The site on this Tudor domain-containing protein posed a problem of mixed chemistry. Its strands and loops displayed leucine, valine, proline and tryptophan beside charged side chains and exposed backbone, so a binder had to cover nonpolar surface while accommodating polar groups otherwise satisfied by water.

Target sequence: MKIWLVIGALLGGAATAQAQSPGDWVLARFKNGNYWFPGVLQSVSGDRLTIQYDDGDRETLPLSSVRPYNWTIGSRVECNFKGGGKWFPGKITSLGGTALAIDYDDGDKERTKTGLCRSR

The binder was a 118-residue nanobody, with a framework carrying three variable loops, CDR1 to CDR3.

Starting sequence: ELQLVESGGGLVQAGGSLTVSCAASGRMSDIPVGGWSRQAPGKERELVAVILGEDLTLYADTVKGRFTISRDNAKNTLYLQMNSLKPEDTAMYYCAAIEDSEDLPAYWGQGTQVTVSG

The predicted pose of the binder on its target:
Amino acid sequence: MKIWLVIGALLGGAATAQAQSPGDWVLARFKNGNYWFPGVLQSVSGDRLTIQYDDGDRETLPLSSVRPYNWTIGSRVECNFKGGGKWFPGKITSLGGTALAIDYDDGDKERTKTGLCRSR
Amino acid sequence: ELQLVESGGGLVQAGGSLTVSCAASGRMSDIPVGGWSRQAPGKERELVAVILGEDLTLYADTVKGRFTISRDNAKNTLYLQMNSLKPEDTAMYYCAAIEDSEDLPAYWGQGTQVTVSG
């Protein structure tokens, strides 16, 4: 087995995480707010968990601030329309890796990323 | 209210194995997040193992490769299998569960003592 070449891809070492899939993700309560954001559970230290969010942010959280990732086609989320800073509700119509399509409630459609979306 | 009761602690020789259990008063399948923490005398409580959903697990580096968290939803029980025990593993072991509800309450058991001699 060519463990070094494969380990670099599989173990994800600190900075070289694998391409994410929905099974590797969690939802986390960013800054103890009202919304859940997708990320990867990175490590456990002390009484806290380290989350690497899909948008690049990182946070250390208590256990009560993480949930299993549950977004699928048909899920209701809010996305940051065109990255402009305003969040609009809609329904996921496709999901693959970090790529996400949403039909907004106002009739607009967008191809966006999980890192620009959140759920309640 | 979810209640958690740990059991299975005791005295064990260094290098030995022990399984601790955590019985939940509610359906384990309705509990999205489970975990085990420990607290040794004079030390802060630390998480040692976490399970999200059915099979996403993560361990503290101090126990990785030696401890295994698992769940049995039919028995409403969370387990921690501890192998290759060291005196440094001596602690009160607490299970945790996060209920899938609006307030996301965290529940902790009263703990079970594990003492590793040698």
């Amino acid at each position: 087995m060519k463990i070094w070449l494969v380990i670099g891809a599989l173990l994800g070492g600190a900075a070289t995480a694998q391409a994410q899939s929905p099974g590797d993700w969690v939802l986390a309560r960013f800054k103890n707010g009202n919304y859940w954001f997708p990320g990867v559970l990175q490590s456990v230290s002390g009484d806290r968990l380290t989350i690497q969010y899909d948008d690049g942010d990182r946070e250390t959280l208590p256990l009560s601030s993480v949930r299993p990732y549950n977004w699928t086609i048909g899920s209701r989320v809010e996305c940051n329309f065109k990255g402009g800073g305003k969040w609009f509700p809609g329904k996921i119509t496709s999901l693959g890796g970090t790529a996400l399509a949403i039909d907004y409630d106002d009739g607009d459609k967008e191809r966006t990323k999980t890192g620009l979306c959140r759920s309640r | 209210e979810l209640q958690l009761v740990e059991s299975g602690g005791g005295l064990v020789q260094a290098g030995g194995s022990l399984t601790v259990s955590c019985a939940a008063s509610g359906r384990m399948s309705d509990i999205p997040v489970g975990g085990w923490s420990r607290q040794a005398p004079g030390k802060e409580r630390e998480l040692v193992a976490v399970i999200l959903g059915e099979d996403l697990t993560l361990y503290a580096d101090t126990v990785k490769g030696r401890f295994t968290i698992s769940r049995d939803n039919a028995k409403n029980t969370l387990y921690l299998q501890m192998n290759s025990l060291k005196p440094e593993d001596t602690a009160m072991y607490y299970c945790a569960a996060i209920e899938d509800s609006e307030d996301l309450p965290a529940y902790w058991g009263q703990g079970t003592q594990v003492t590793v001699s040698g």

All structures and changes in binding came from computation, and none was checked by experiment. Residues were numbered sequentially along each chain, without an antibody scheme. Each variant made one substitution in the reference, the best binder design up to that point.

## V50F

The binder's V50, in CDR2, rested against target L63. The main point about V50F was that it greatly weakened the predicted interaction. No reliable bound arrangement emerged, possibly because a phenyl ring exceeded the space that valine filled.

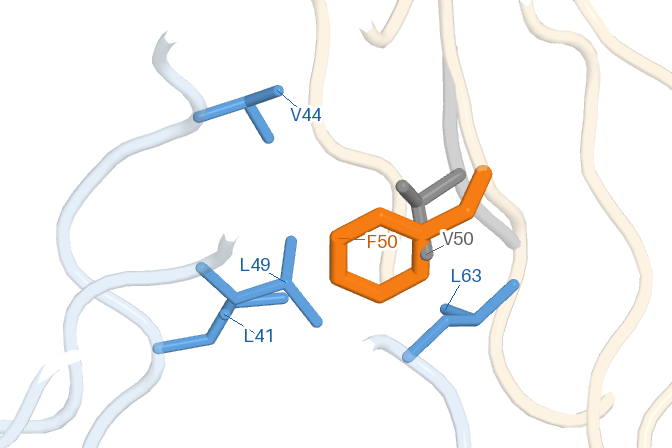
V50F overlaid on the reference pose, with the old side chain in gray, the new in orange, and target L41, V44, L49 and L63 in blue. In every panel, a dashed line is a polar contact in that particular model; the text follows the consensus of the predictions, so the two can differ.

## V33A

In CDR1, V33 touched target L63 and R67. The V33A variant was predicted to be far less able to bind. It could not be placed with confidence, which suggested that the two lost methyl groups had supplied important packing.

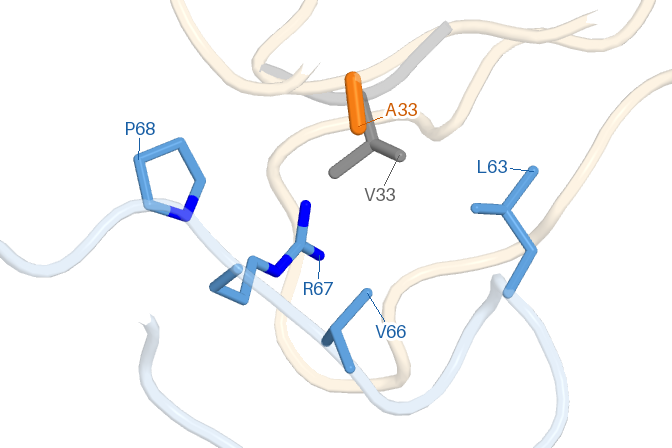
V33A overlaid on the reference pose, near target L63, V66, R67 and P68.

## L56F

L56 of CDR2 grazed the target from G23 to V26. Modelled binding with L56F worsened sharply. The complex was poorly defined, and leucine's light contacts did little to explain so large a loss.

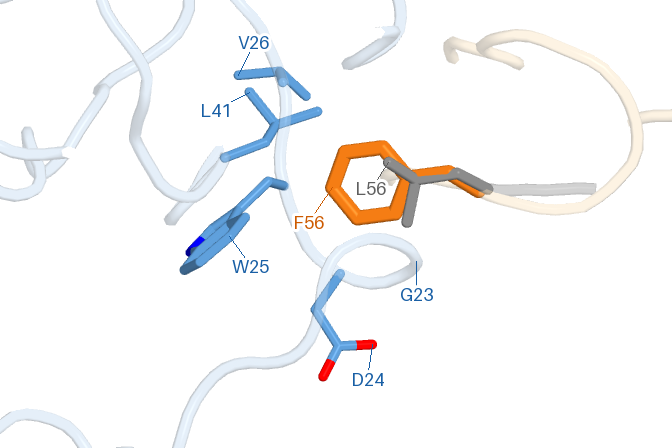
L56F overlaid on the reference pose, beside target G23 to V26 and L41.

## G53L

G53, also in CDR2, lay just within reach of target P68. G53L amounted to a major downgrade in predicted binding. No dependable complex resulted, perhaps because leucine needed room where glycine had only a hydrogen.

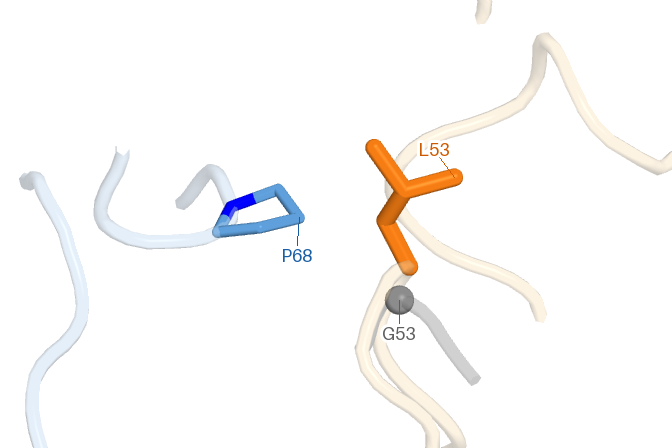
G53L overlaid on the reference pose, beside target P68.

## G53A

G53A added only a methyl group to the same glycine near target P68. With it in place, computed binding was much weaker than for the reference. The binder's placement was again uncertain, suggesting that even minimal bulk was unwelcome.

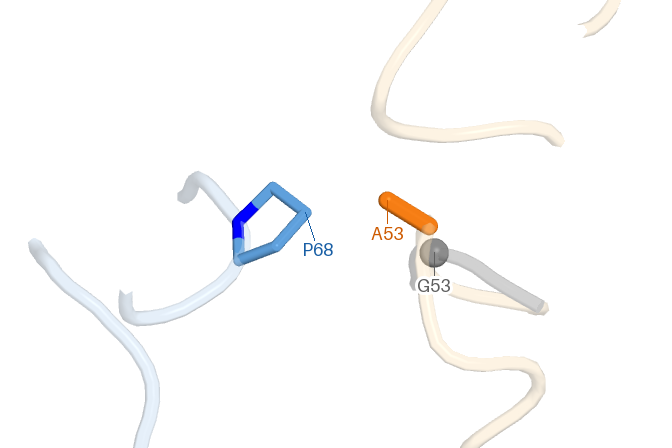
G53A overlaid on the reference pose, beside target P68.

## G53F

G53F put an aromatic ring where glycine had skimmed target P68. The substitution severely weakened the modelled interaction. Although aromatic rings often stack on proline, no credible bound geometry appeared, probably reflecting the same restriction at this position.

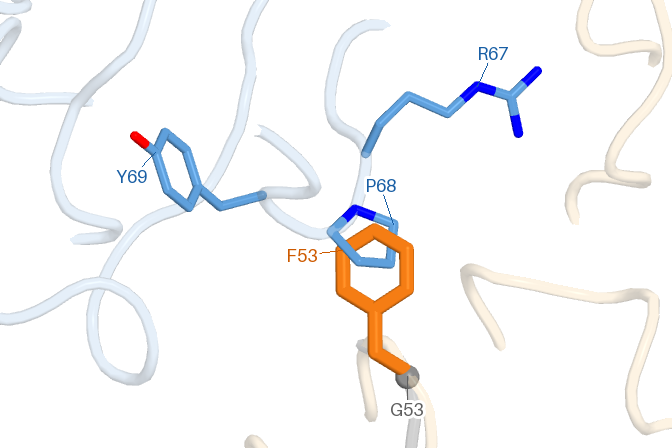
G53F overlaid on the reference pose, near target R67, P68 and Y69.

## G53S

G53S placed a small polar residue at the marginal contact with target P68. This variant was expected to leave the nanobody far less able to bind, and its position on the target was unresolved. Losses with small, large, polar and nonpolar replacements implied a need for glycine itself, for either close approach or a backbone conformation that side chains disfavor.

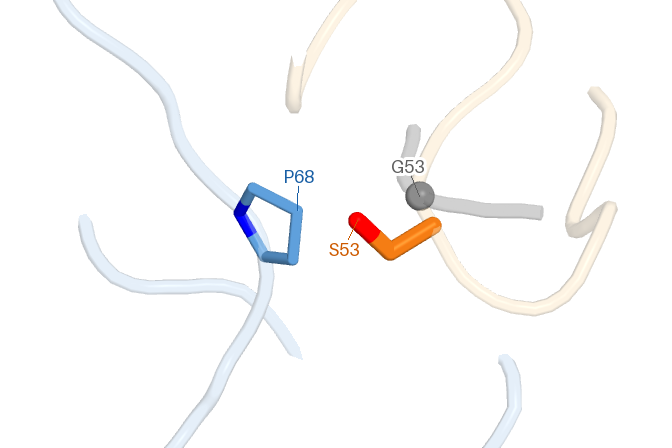
G53S beside target P68.

## I98W

In CDR3, I98 lay against target L63 and S64. Predicted binding with I98W deteriorated greatly. There was no trustworthy complex to inspect, but the fused rings of tryptophan may have been too large to fit against this target loop.

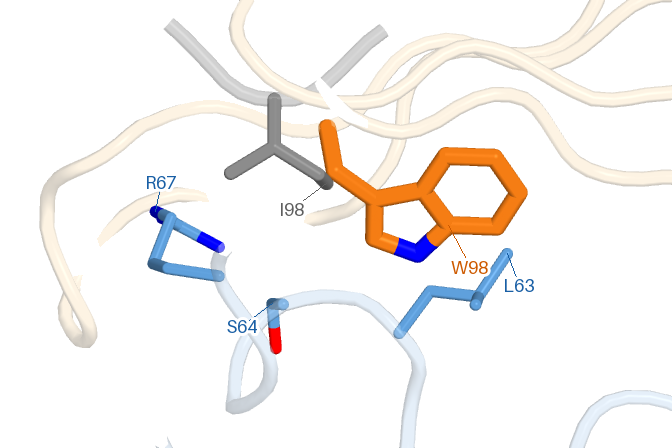
I98W with target L63, S64 and R67.

## P32I

P32 of CDR1 contacted target R67 and P68. P32I counted as a predicted upgrade to binding and became the reference.

Isoleucine kept both partners. Elsewhere, binder L52 exchanged target P68 for L41, while binder V33 and E46 loosened from target L63 and G46, respectively. Replacing proline's constrained ring with a branched nonpolar side chain may have let CDR1 settle more favorably, though the contacts alone did not explain the gain.

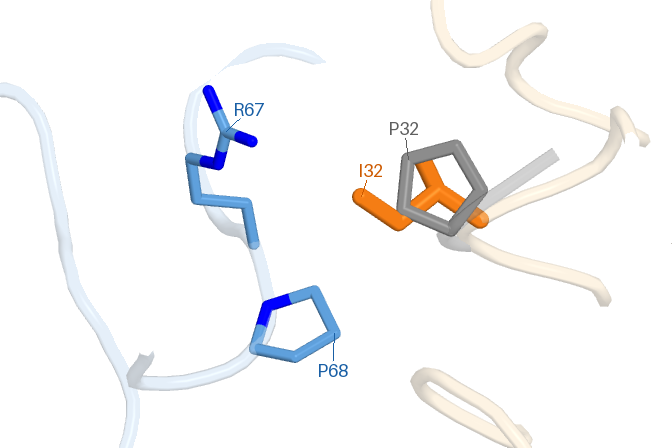
P32I with target R67 and P68.

## V33L

Binder V33 now only brushed target L63 and V66. With V33L in place, modelled binding was far weaker than for the reference, and no clear binding mode remained. Since alanine had also fared badly, valine's particular size and branching probably mattered, perhaps for supporting the loop.

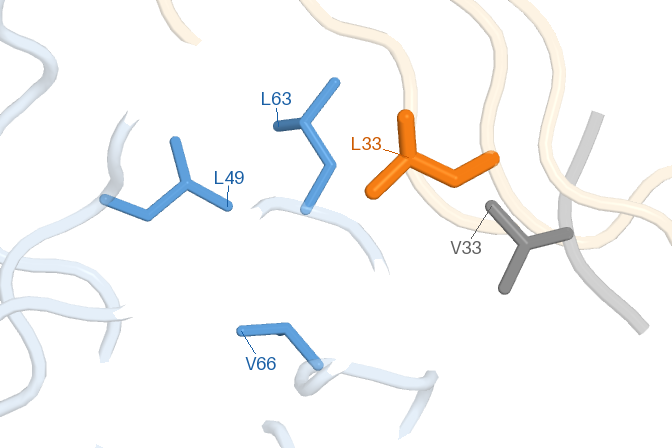
V33L with target L49, L63 and V66.

## I98F

I98F placed a single ring at the CDR3 contact with target L63 and S64. It left the predicted interaction essentially unchanged and was not retained.

Phenylalanine kept both partners. Binder V33 and E46 regained target L63 and G46, while binder L52 and L104 lost target L41 and W36. The position apparently tolerated a phenyl ring, though not the larger indole.

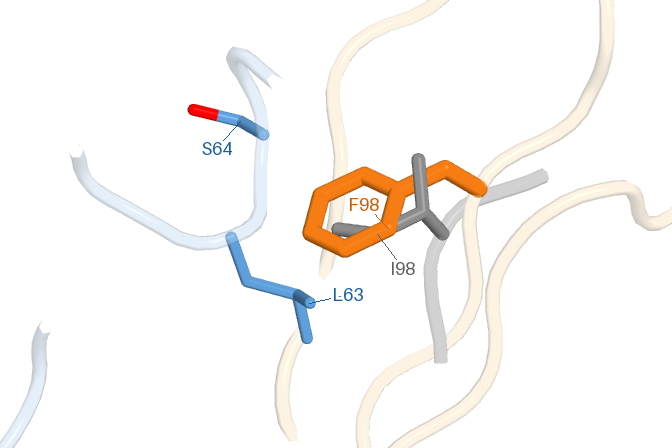
I98F with target L63 and S64.

## L58A

L58 of CDR2 stretched along target L41, Q42, S43 and V44. The L58A variant was predicted to be better able to bind, and the substitution joined P32I in the reference.

Alanine touched only L41. Binder V33 recovered target L63, and binder L52 shifted from target L41 to V66. Leucine may have propped the surfaces apart, so that trimming it let neighboring residues seat better.

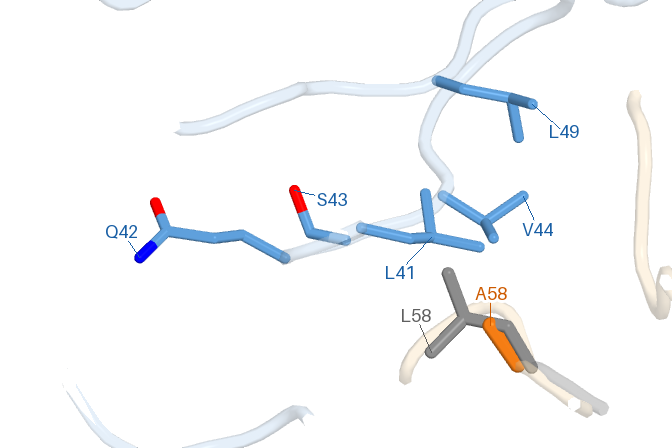
L58A with target L41 to V44 and L49.

## L52W

L52 of CDR2 nestled against target V26, V66 and R67. Computed binding with L52W worsened drastically. No convincing complex formed in the model, plausibly because a rigid indole could not fit among residues that accommodated leucine.

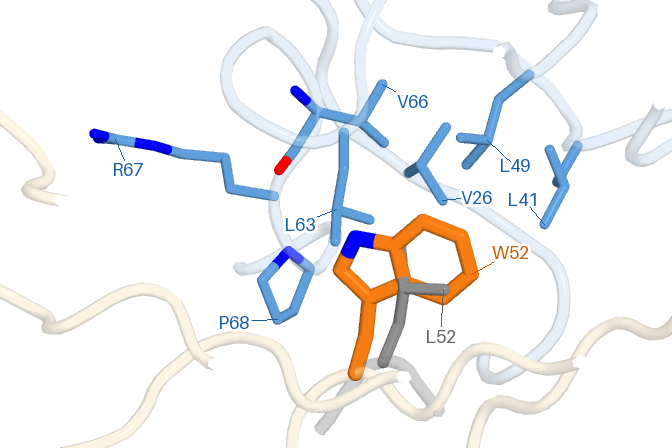
L52W amid target residues including V26, L41, V66 and R67.

## L104Q

L104 of CDR3 leaned on target W36. L104Q represented an upgrade in modelled binding and was carried forward with P32I and L58A.

Glutamine preserved the W36 contact and added hydrogen bonds to the backbone of target S64 and V66. The gain probably came from this dual role, since glutamine can lie against a ring while its amide satisfies backbone groups, as leucine cannot.

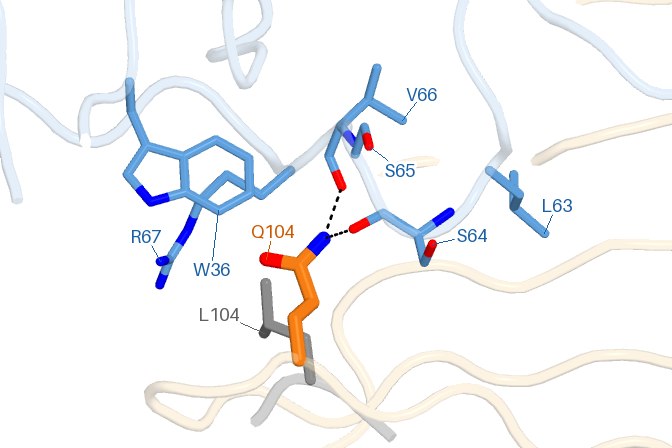
L104Q with target W36 and L63 to R67.

## Y59F

Y59 of CDR2 made only glancing contact with target V44. With Y59F in place, predicted binding was about the same as for the reference, which was kept. Phenylalanine touched V44 just as lightly, suggesting that the hydroxyl contributed little.

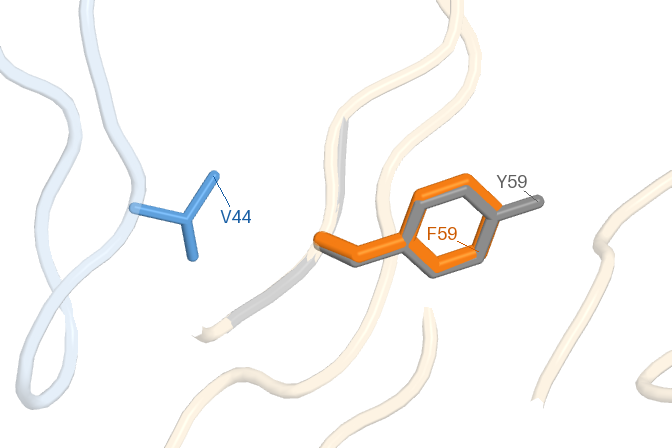
Y59F beside target V44.

## L52W alongside Q104

L52W recurred in the reference containing Q104, where binder L52 still met target V26, V66 and R67. It again greatly weakened the predicted interaction and left the complex undefined. The added CDR3 hydrogen bonds apparently could not offset the likely crowding.

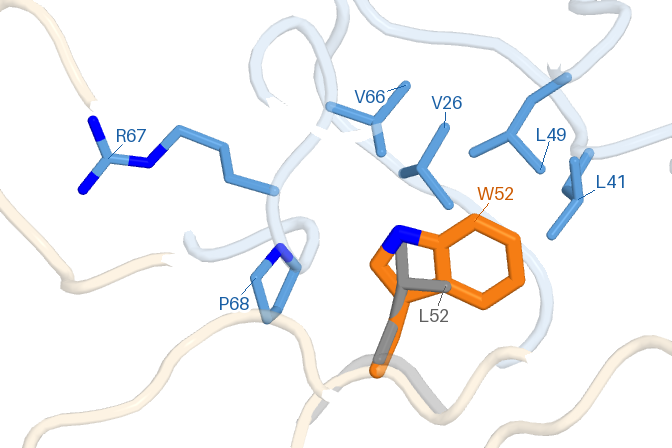
L52W overlaid on the reference pose, near target residues including V26, V66 and R67.

## I32Y

Binder I32 sat against target R67 and P68. The I32Y variant was predicted to be less able to bind, so isoleucine stayed.

Tyrosine held both contacts, and binder D103 gained a salt bridge to target R29, but binder Q104 lost its W36 packing and both backbone hydrogen bonds. The larger ring may have disturbed CDR3 indirectly, at a cost the new ion pair did not repay.

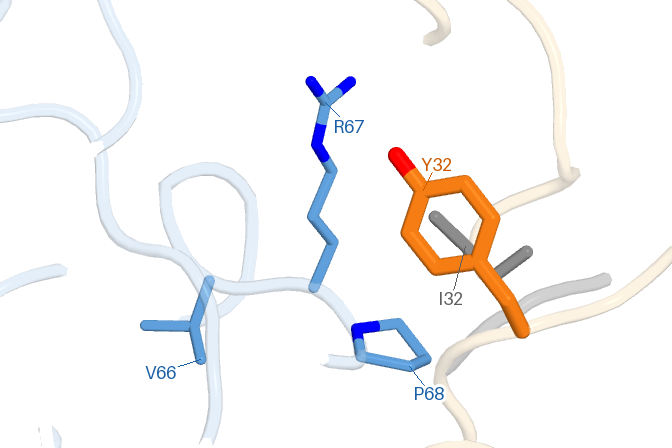
I32Y with target V66, R67 and P68.

## D100Q

D100 of CDR3 formed a salt bridge with target R67. Modelled binding with the uncharged D100Q held about level, and the reference stood.

Glutamine found no lasting partner, and binder Q104 lost its packing and hydrogen bonds. In possible compensation, binder V33 and I98 closed onto target R67, and binder D103 paired with target R29.

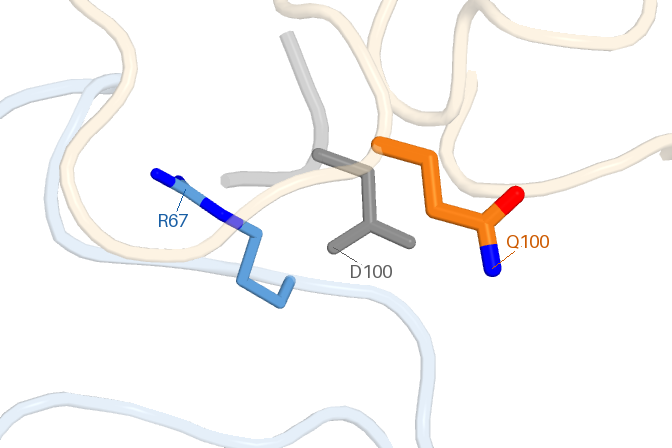
D100Q beside target R67.

## D100K

D100K reversed the charge of the aspartate that paired with target R67. It was a roughly neutral substitution for predicted binding and was not adopted.

Lysine made no persistent target contact, and the Q104 interactions again disappeared. Binder V33 and I98 gained packing against target R67, as did binder L47 against target L49. Both replacements suggested that other contacts could stand in for the salt bridge.

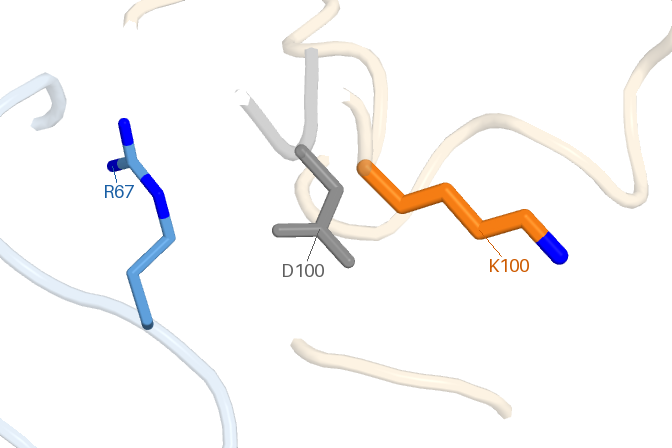
D100K beside target R67.

## The resulting design and the site's preferences

The best design was P32I/L58A/L104Q, which was predicted to bind far better than the start and had a confidently modelled interface.

Final sequence: ELQLVESGGGLVQAGGSLTVSCAASGRMSDIIVGGWSRQAPGKERELVAVILGEDLTAYADTVKGRFTISRDNAKNTLYLQMNSLKPEDTAMYYCAAIEDSEDQPAYWGQGTQVTVSG

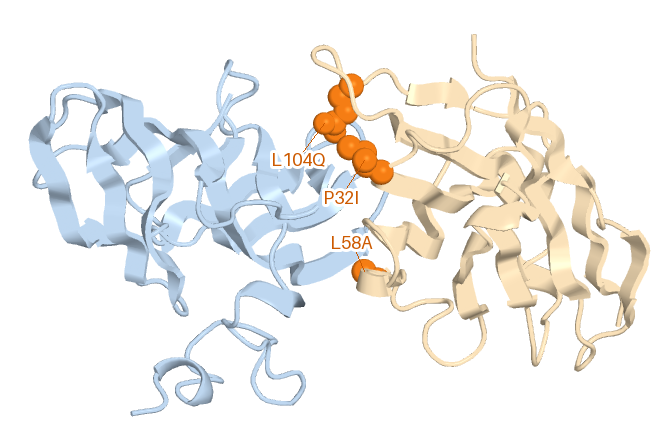
The final complex, with the target in pale blue, the binder in pale orange and the side chains that differ from the start as orange spheres.

The predictions favored a binding surface built mainly from modest aliphatic side chains. Binder V33, V50 and I98 converged on target L63, binder L52 covered target V26, V66 and R67, and isoleucine at binder position 32 suited target R67 and P68 better than proline or tyrosine. Framework L47, never varied, added packing and a backbone hydrogen bond to target G46.

They also favored glycine at binder position 53, alanine over leucine at 58, and glutamine at 104, where it could touch target W36 and hydrogen-bond to the backbone of S64 and V66. The binder's charge at 100 and hydroxyl at 59 appeared dispensable.

The changes to avoid, by these predictions, were shrinking or enlarging V33, replacing G53, and introducing aromatic bulk at 32, 50, 52 or 56. Position 98 accepted phenylalanine without benefit but did not accept tryptophan. In the models, this target rewarded close fit and a well-placed amide over added hydrophobic size.